The target is the bacterial phosphocarrier protein HPr: MIRKKFVINAKYGVHLRPAVRIYEAIKDSRSKVEIKKDDNVVDARSTLGIITLNILPGDTIEIIVNGPDEQEVIERLTNLIEYQRLGEEDDN

The starting nanobody, numbered sequentially like the target, is: QVQLVESGGGLVQAGGSLRLSCAASGSSISTYAMGWYRQAPGKQRELVAVINSRGGTNYADSVEGRSTISSDNAKNTVYLQLSSLKPEDTAVYYCNAVRQFPRRGEPQEEYWGQGTQVTVSS

Modelled complex:
């Protein structure tokens, strides 16, 4: 099991497009993936669930990955969230 | 427990319109975020529209400008109005409800309807 905290740097937080990108990064994984903000925890395979967290710019979230490919999953999510800013530059 | 029943699907000509309904029972939709997903043959299910418990809406690019999600709390029902329909909109449409502000250590409350078929002929 891997737990990692992220500060969200996307200009508009995690709305529908970023939520879909998170789901797509993990949909084929063999691991359970959860996203936590404050006391609220959702399954990352629920795109609507991710949106219910109301993640804003500057918020800290924790991602919890548990499964056989958990290391690869957390590396993909780190790249998506921290370096690609949830794909913000591709939002035209 | 919450039960969701979709209706309003059917066969429609391209350029036409449909209004999908998702009737909820067992609990008020006012405590849930509601969404419409669709799944075309051979494709993955995709989220197309969201209405949160406070009335805020979000749309996928594929339906933005051609769809409106709304709720009627008195009827405990969520609607998806689709217009300017294209053959690419052909799919089973599913209603989904997720408890707004879920807590750590509690099961996530998520409910799905059985789906309603929308078929758009050219």

All structures and binding changes described here come from computation, not from laboratory measurement.

The binder substitutions M34->N + Q108->A give a large predicted loss, so the starting nanobody remains the baseline. No reliable complex emerges. M34 only grazes target L48, but Q108, in CDR3, rests on target V42 and hydrogen-bonds to the backbone of target D43. Alanine lacks that reach, while asparagine makes a normally buried position polar. Either could be responsible.

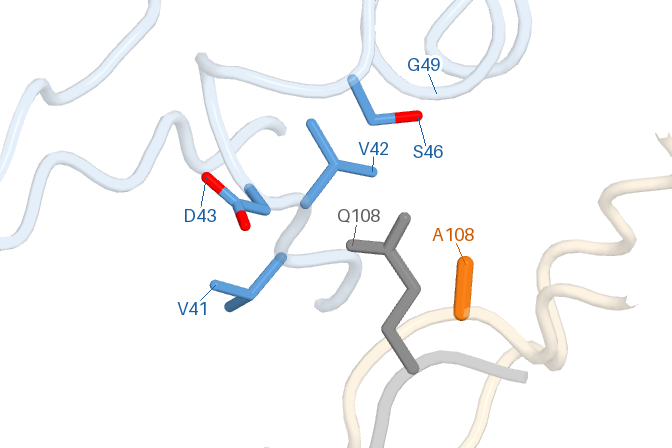
Q108->A beside target V42, D43 and S46, with the old side chain in gray, the new one in orange and target residues in blue. Here and below, any dashes link polar atoms that lie close in one sampled model; the description keeps to bonds found in a majority of the models.

V98->M + E110->W is predicted to be strongly deleterious and is dropped. In the baseline's CDR3, V98 sits against target helix residues L48 and T52, and E110 hydrogen-bonds to target S46. Both replacements are larger and might crowd the interface, although the new pose is too uncertain to show this.

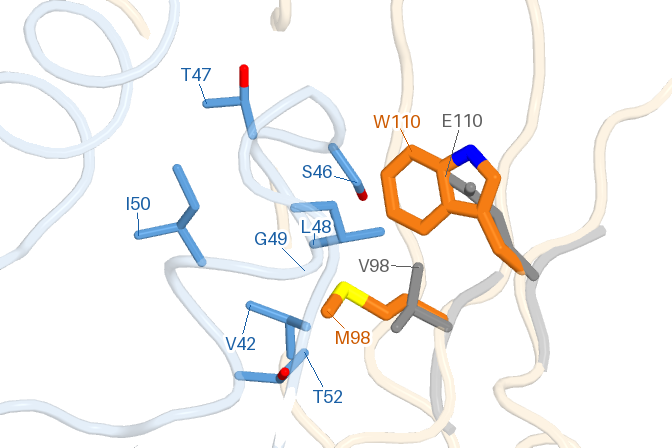
V98->M + E110->W, overlaid on the baseline pose, near target S46, L48 and T52.

G35->E + F101->W is predicted to destabilize the complex severely, leaving no dependable pose. G35, in CDR1, lies just within reach of target L48, and F101, in CDR3, brushes target N40 and T52. A carboxylate would make a poor neighbor for leucine, but the bulkier tryptophan may also contribute.

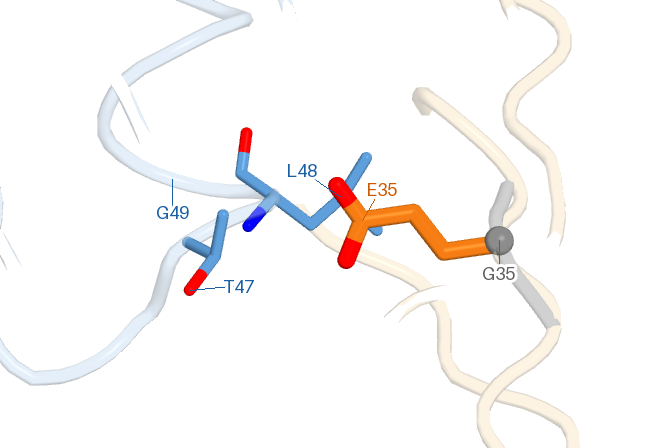
G35->E, overlaid on the baseline pose, next to target T47, L48 and G49.

R104->K + Q108->E brings a predicted loss. K104 forms a backbone hydrogen bond with target D39, which R104 lay against, but comes close to target K36. E108 gives up the glutamine's contacts and approaches target D43. Both new residues thus face like charges, suggesting repulsion, and binder P102 also leaves target N40.

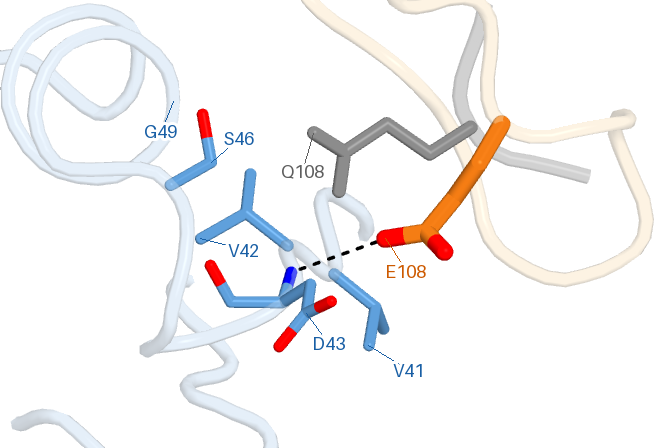
Q108->E near target V42, D43 and S46.

With N96->Y + P102->N, the predicted loss is large and the binder has no well-defined placement. In the baseline, these CDR3 residues lie against target L48 and N40, respectively. Tyrosine may be too big for the space beside the leucine, and removing proline may loosen the loop, but the effects cannot be separated.

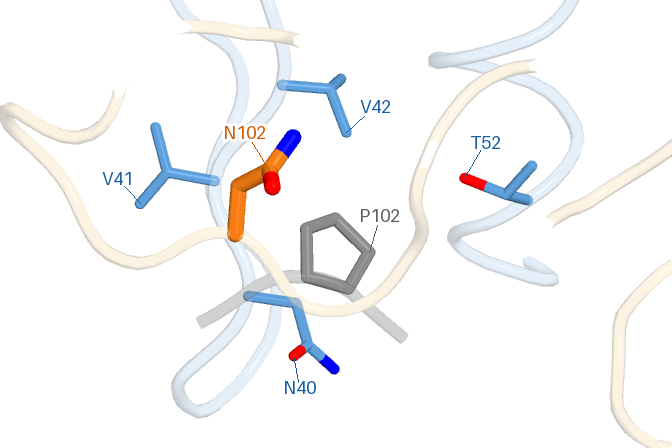
P102->N near target N40, V42 and T52.

M34->F + N96->M is predicted to be deleterious. F34 remains marginal to target L48, and M96 touches it as asparagine did. Binder L47 gains contact with that leucine, but binder A33 loses it, and binder V98 parts from target T52. The larger side chains seem to disturb the surrounding fit.

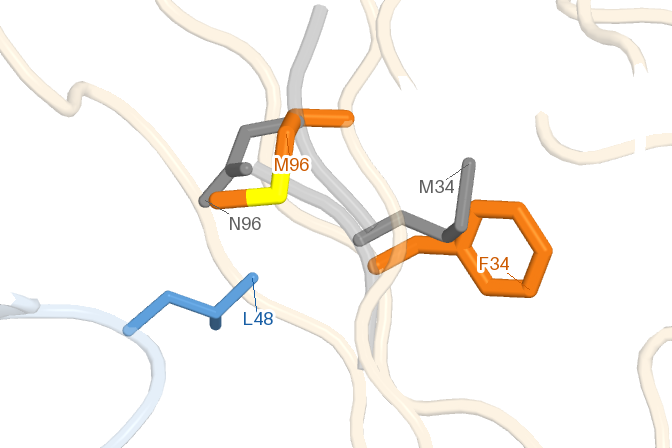
N96->M + M34->F around target L48.

R99->K + E110->D is predicted to be neutral, and the baseline stays unchanged. Both CDR3 substitutions conserve charge. Lysine skims target T52 as arginine did, while the shorter aspartate loses the hydrogen bond to target S46, which suggests that this bond contributes little.

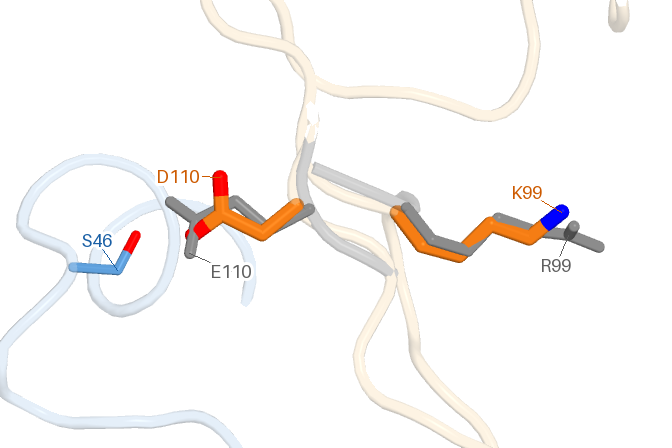
E110->D + R99->K, shown with target S46.

F101->P + P102->S yields a predicted gain and becomes the baseline. The proline effectively moves one place earlier in CDR3. P101 settles against target N40, which phenylalanine only brushed, while S102 has no persistent partner. The shifted ring may shape the loop better for this strand of the target, though the gain belongs to the pair.

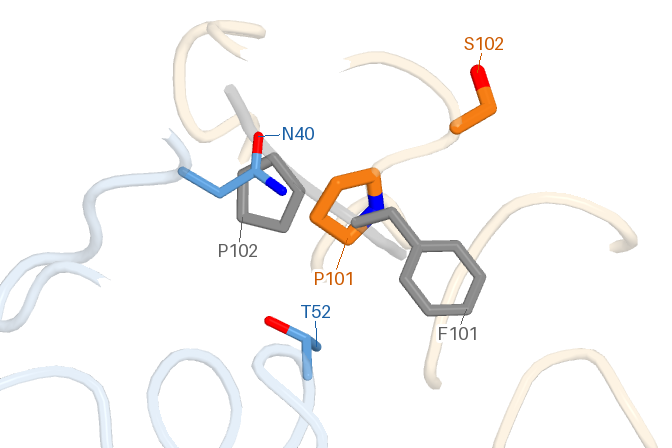
P102->S + F101->P near target N40 and T52, with the old binder overlaid on the new pose.

V98->T + E110->S is predicted to be highly destabilizing, and no credible pose results. In the baseline, V98 covers target L48, G49 and T52, and E110 hydrogen-bonds to target S46. Threonine keeps valine's shape but brings a hydroxyl to a largely nonpolar patch, and serine removes a charge. Either change might be costly.

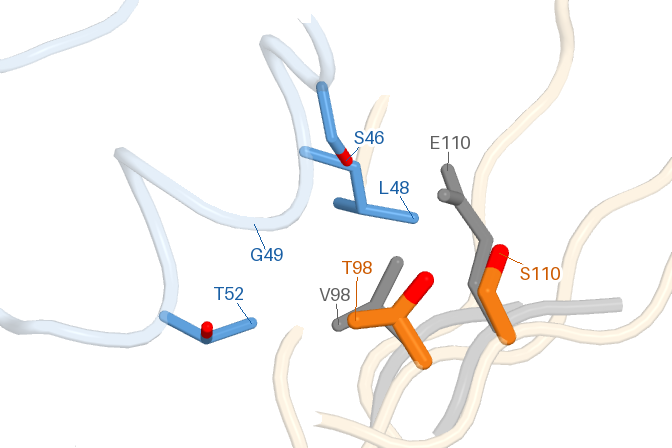
V98->T + E110->S near target S46, L48, G49 and T52.

M34->I + Q108->F is predicted to be beneficial, and both substitutions are carried forward. I34 stays at the fringe of target L48. F108 gives up glutamine's backbone hydrogen bond but spreads over target V42, D43, S46 and G49. A flat ring plausibly suits this surface, where the target's strand, loop and helix meet, although a contribution from I34 cannot be excluded.

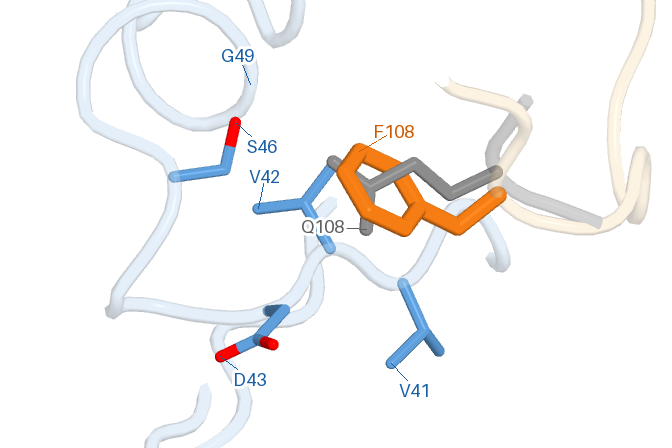
Q108->F beside target V42, D43, S46 and G49.

Y59->W + F108->E produces a large predicted loss. Position 59, in CDR2, hardly reaches target L16 with either ring, whereas E108 retains only target V42 from the phenylalanine's footprint. Binder Q100 rearranges its contacts, V98 leaves target G49, and P101 leaves target N40. The aromatic ring at 108 may therefore help seat the rest of CDR3.

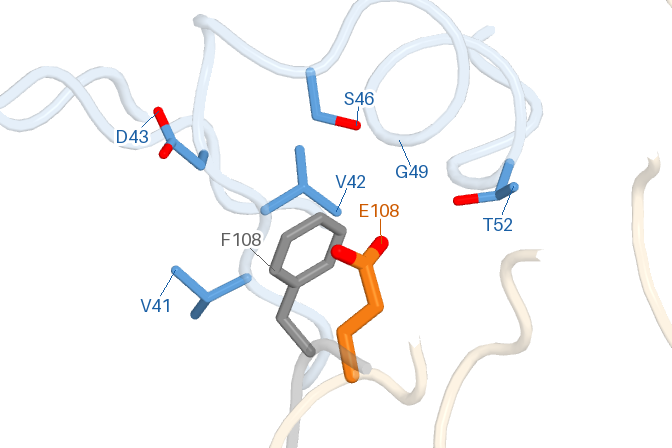
F108->E near target V42, D43, S46 and G49.

E110->D alone is predicted to be neutral and is not retained. In this baseline the glutamate is already only in passing contact with target S46, as is the aspartate that replaces it. The length of the acidic side chain appears unimportant.

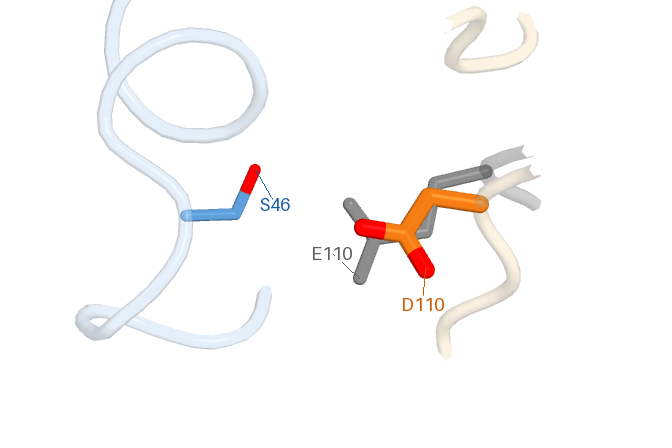
E110->D next to target S46.

For I34->L + F108->L, the prediction is a steep loss. Position 34 is still peripheral to target L48, and L108, like glutamate before it, holds only target V42. Binder Q100 gains a hydrogen bond to target T52, but V98 and P101 again lose target G49 and N40. Hydrophobicity alone seems insufficient at 108, though the change at 34 may share the cost.

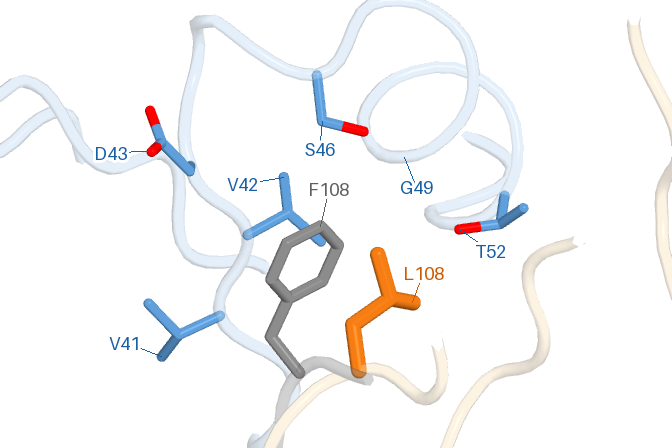
F108->L near target V42, D43, S46 and G49.

R103->P is predicted to stabilize the complex and joins the baseline. The CDR3 residue itself scarcely meets the target, skimming target N40 before and D39 after. Around it, binder P101 gains target L53 and S102 makes a backbone hydrogen bond to target N40, while Q100 releases target T52 and R104 loses a salt bridge to target D39. Proline probably acts indirectly, by restricting the loop to a favorable shape.

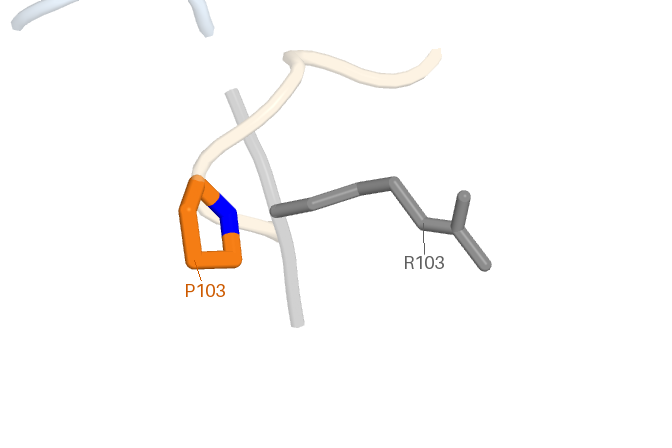
R103->P, with no target residue near enough to be drawn.

N58->Q + E110->D gives a predicted gain, and the pair enters the baseline. In CDR2, glutamine keeps asparagine's contact with target L16 and, being one methylene longer, also reaches its backbone with a hydrogen bond. D110 has no lasting target contact. Since E110->D alone was predicted to be neutral on an earlier baseline, Q58 is the likelier source of the gain.

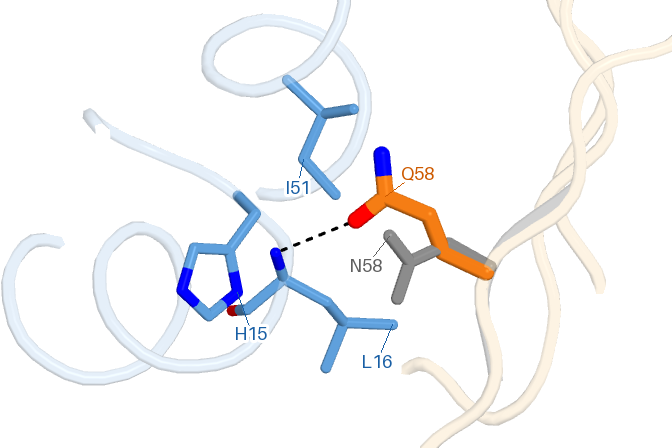
N58->Q beside target H15, L16 and I51.

Y59->S + R104->M is predicted to be deleterious. Serine, like tyrosine, is only on the edge of target L16, and methionine grazes target D39 where arginine had no stable partner. Binder V98 loses target G49, but the contacts at the substituted positions do not explain the result.

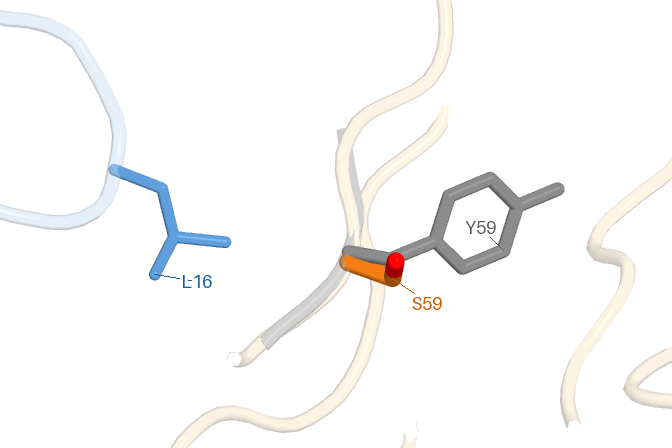
Y59->S near target L16.

G35->H + R104->W is predicted to destabilize the complex greatly, with no trustworthy pose. R104 has no regular target contact to lose, while histidine adds a ring where glycine borders target L48. Together with the earlier glutamate design, this hints that position 35 has little room, although neither substitution there was tested alone.

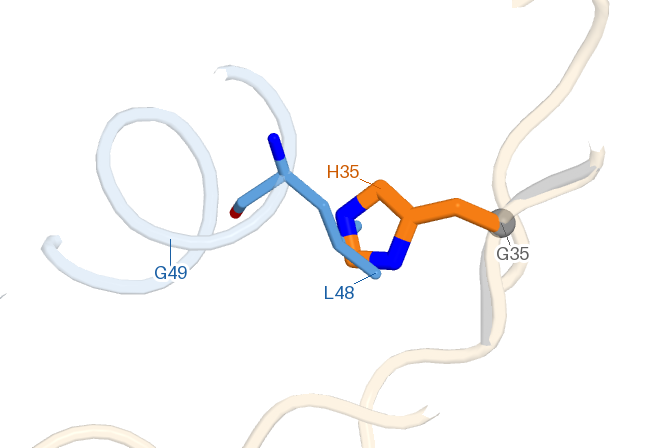
G35->H, overlaid on the baseline pose, next to target L48 and G49.

The best design carries M34->I + N58->Q + F101->P + P102->S + R103->P + Q108->F + E110->D. It shows a large predicted gain over the start, with a confidently modelled interface, and its sequence is: QVQLVESGGGLVQAGGSLRLSCAASGSSISTYAIGWYRQAPGKQRELVAVINSRGGTQYADSVEGRSTISSDNAKNTVYLQLSSLKPEDTAVYYCNAVRQPSPRGEPFEDYWGQGTQVTVSS

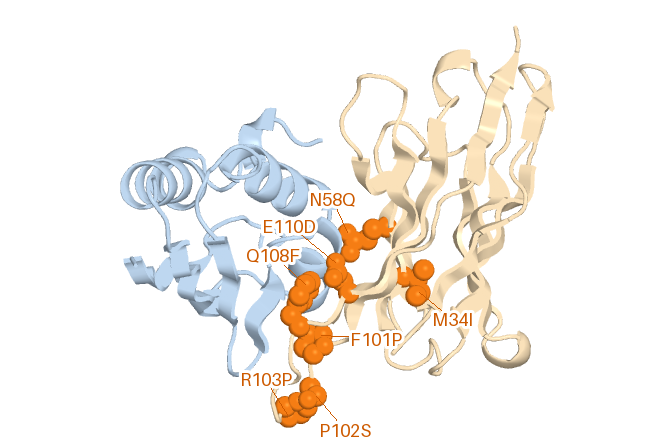
The whole final complex, with the target in pale blue, the binder in pale orange and the side chains that differ from the start as orange spheres.

The predictions favor a binder that fits closely around target L48, using A33, Y37, V50 and V98, with Y37 also hydrogen-bonding to that leucine's backbone. They favor a broad aromatic side chain at 108 over target V42, D43 and S46, and prolines at 101 and 103 in the loop that meets target N40, T52 and L53, where S102 adds a backbone hydrogen bond. Beside target L16, a glutamine at 58 offers both packing and a hydrogen bond. The framework supplies contacts never varied here: binder L47 with target L16 and T47, Q44 with target K27, and D61 with target R17. Either acidic residue serves at 110.

Judging from paired substitutions, the predictions disfavor extra bulk or added polarity near target L48, at binder positions 35, 96 and 98. They also argue against shrinking the side chain at 108, and against placing like charges beside target D43 or K36.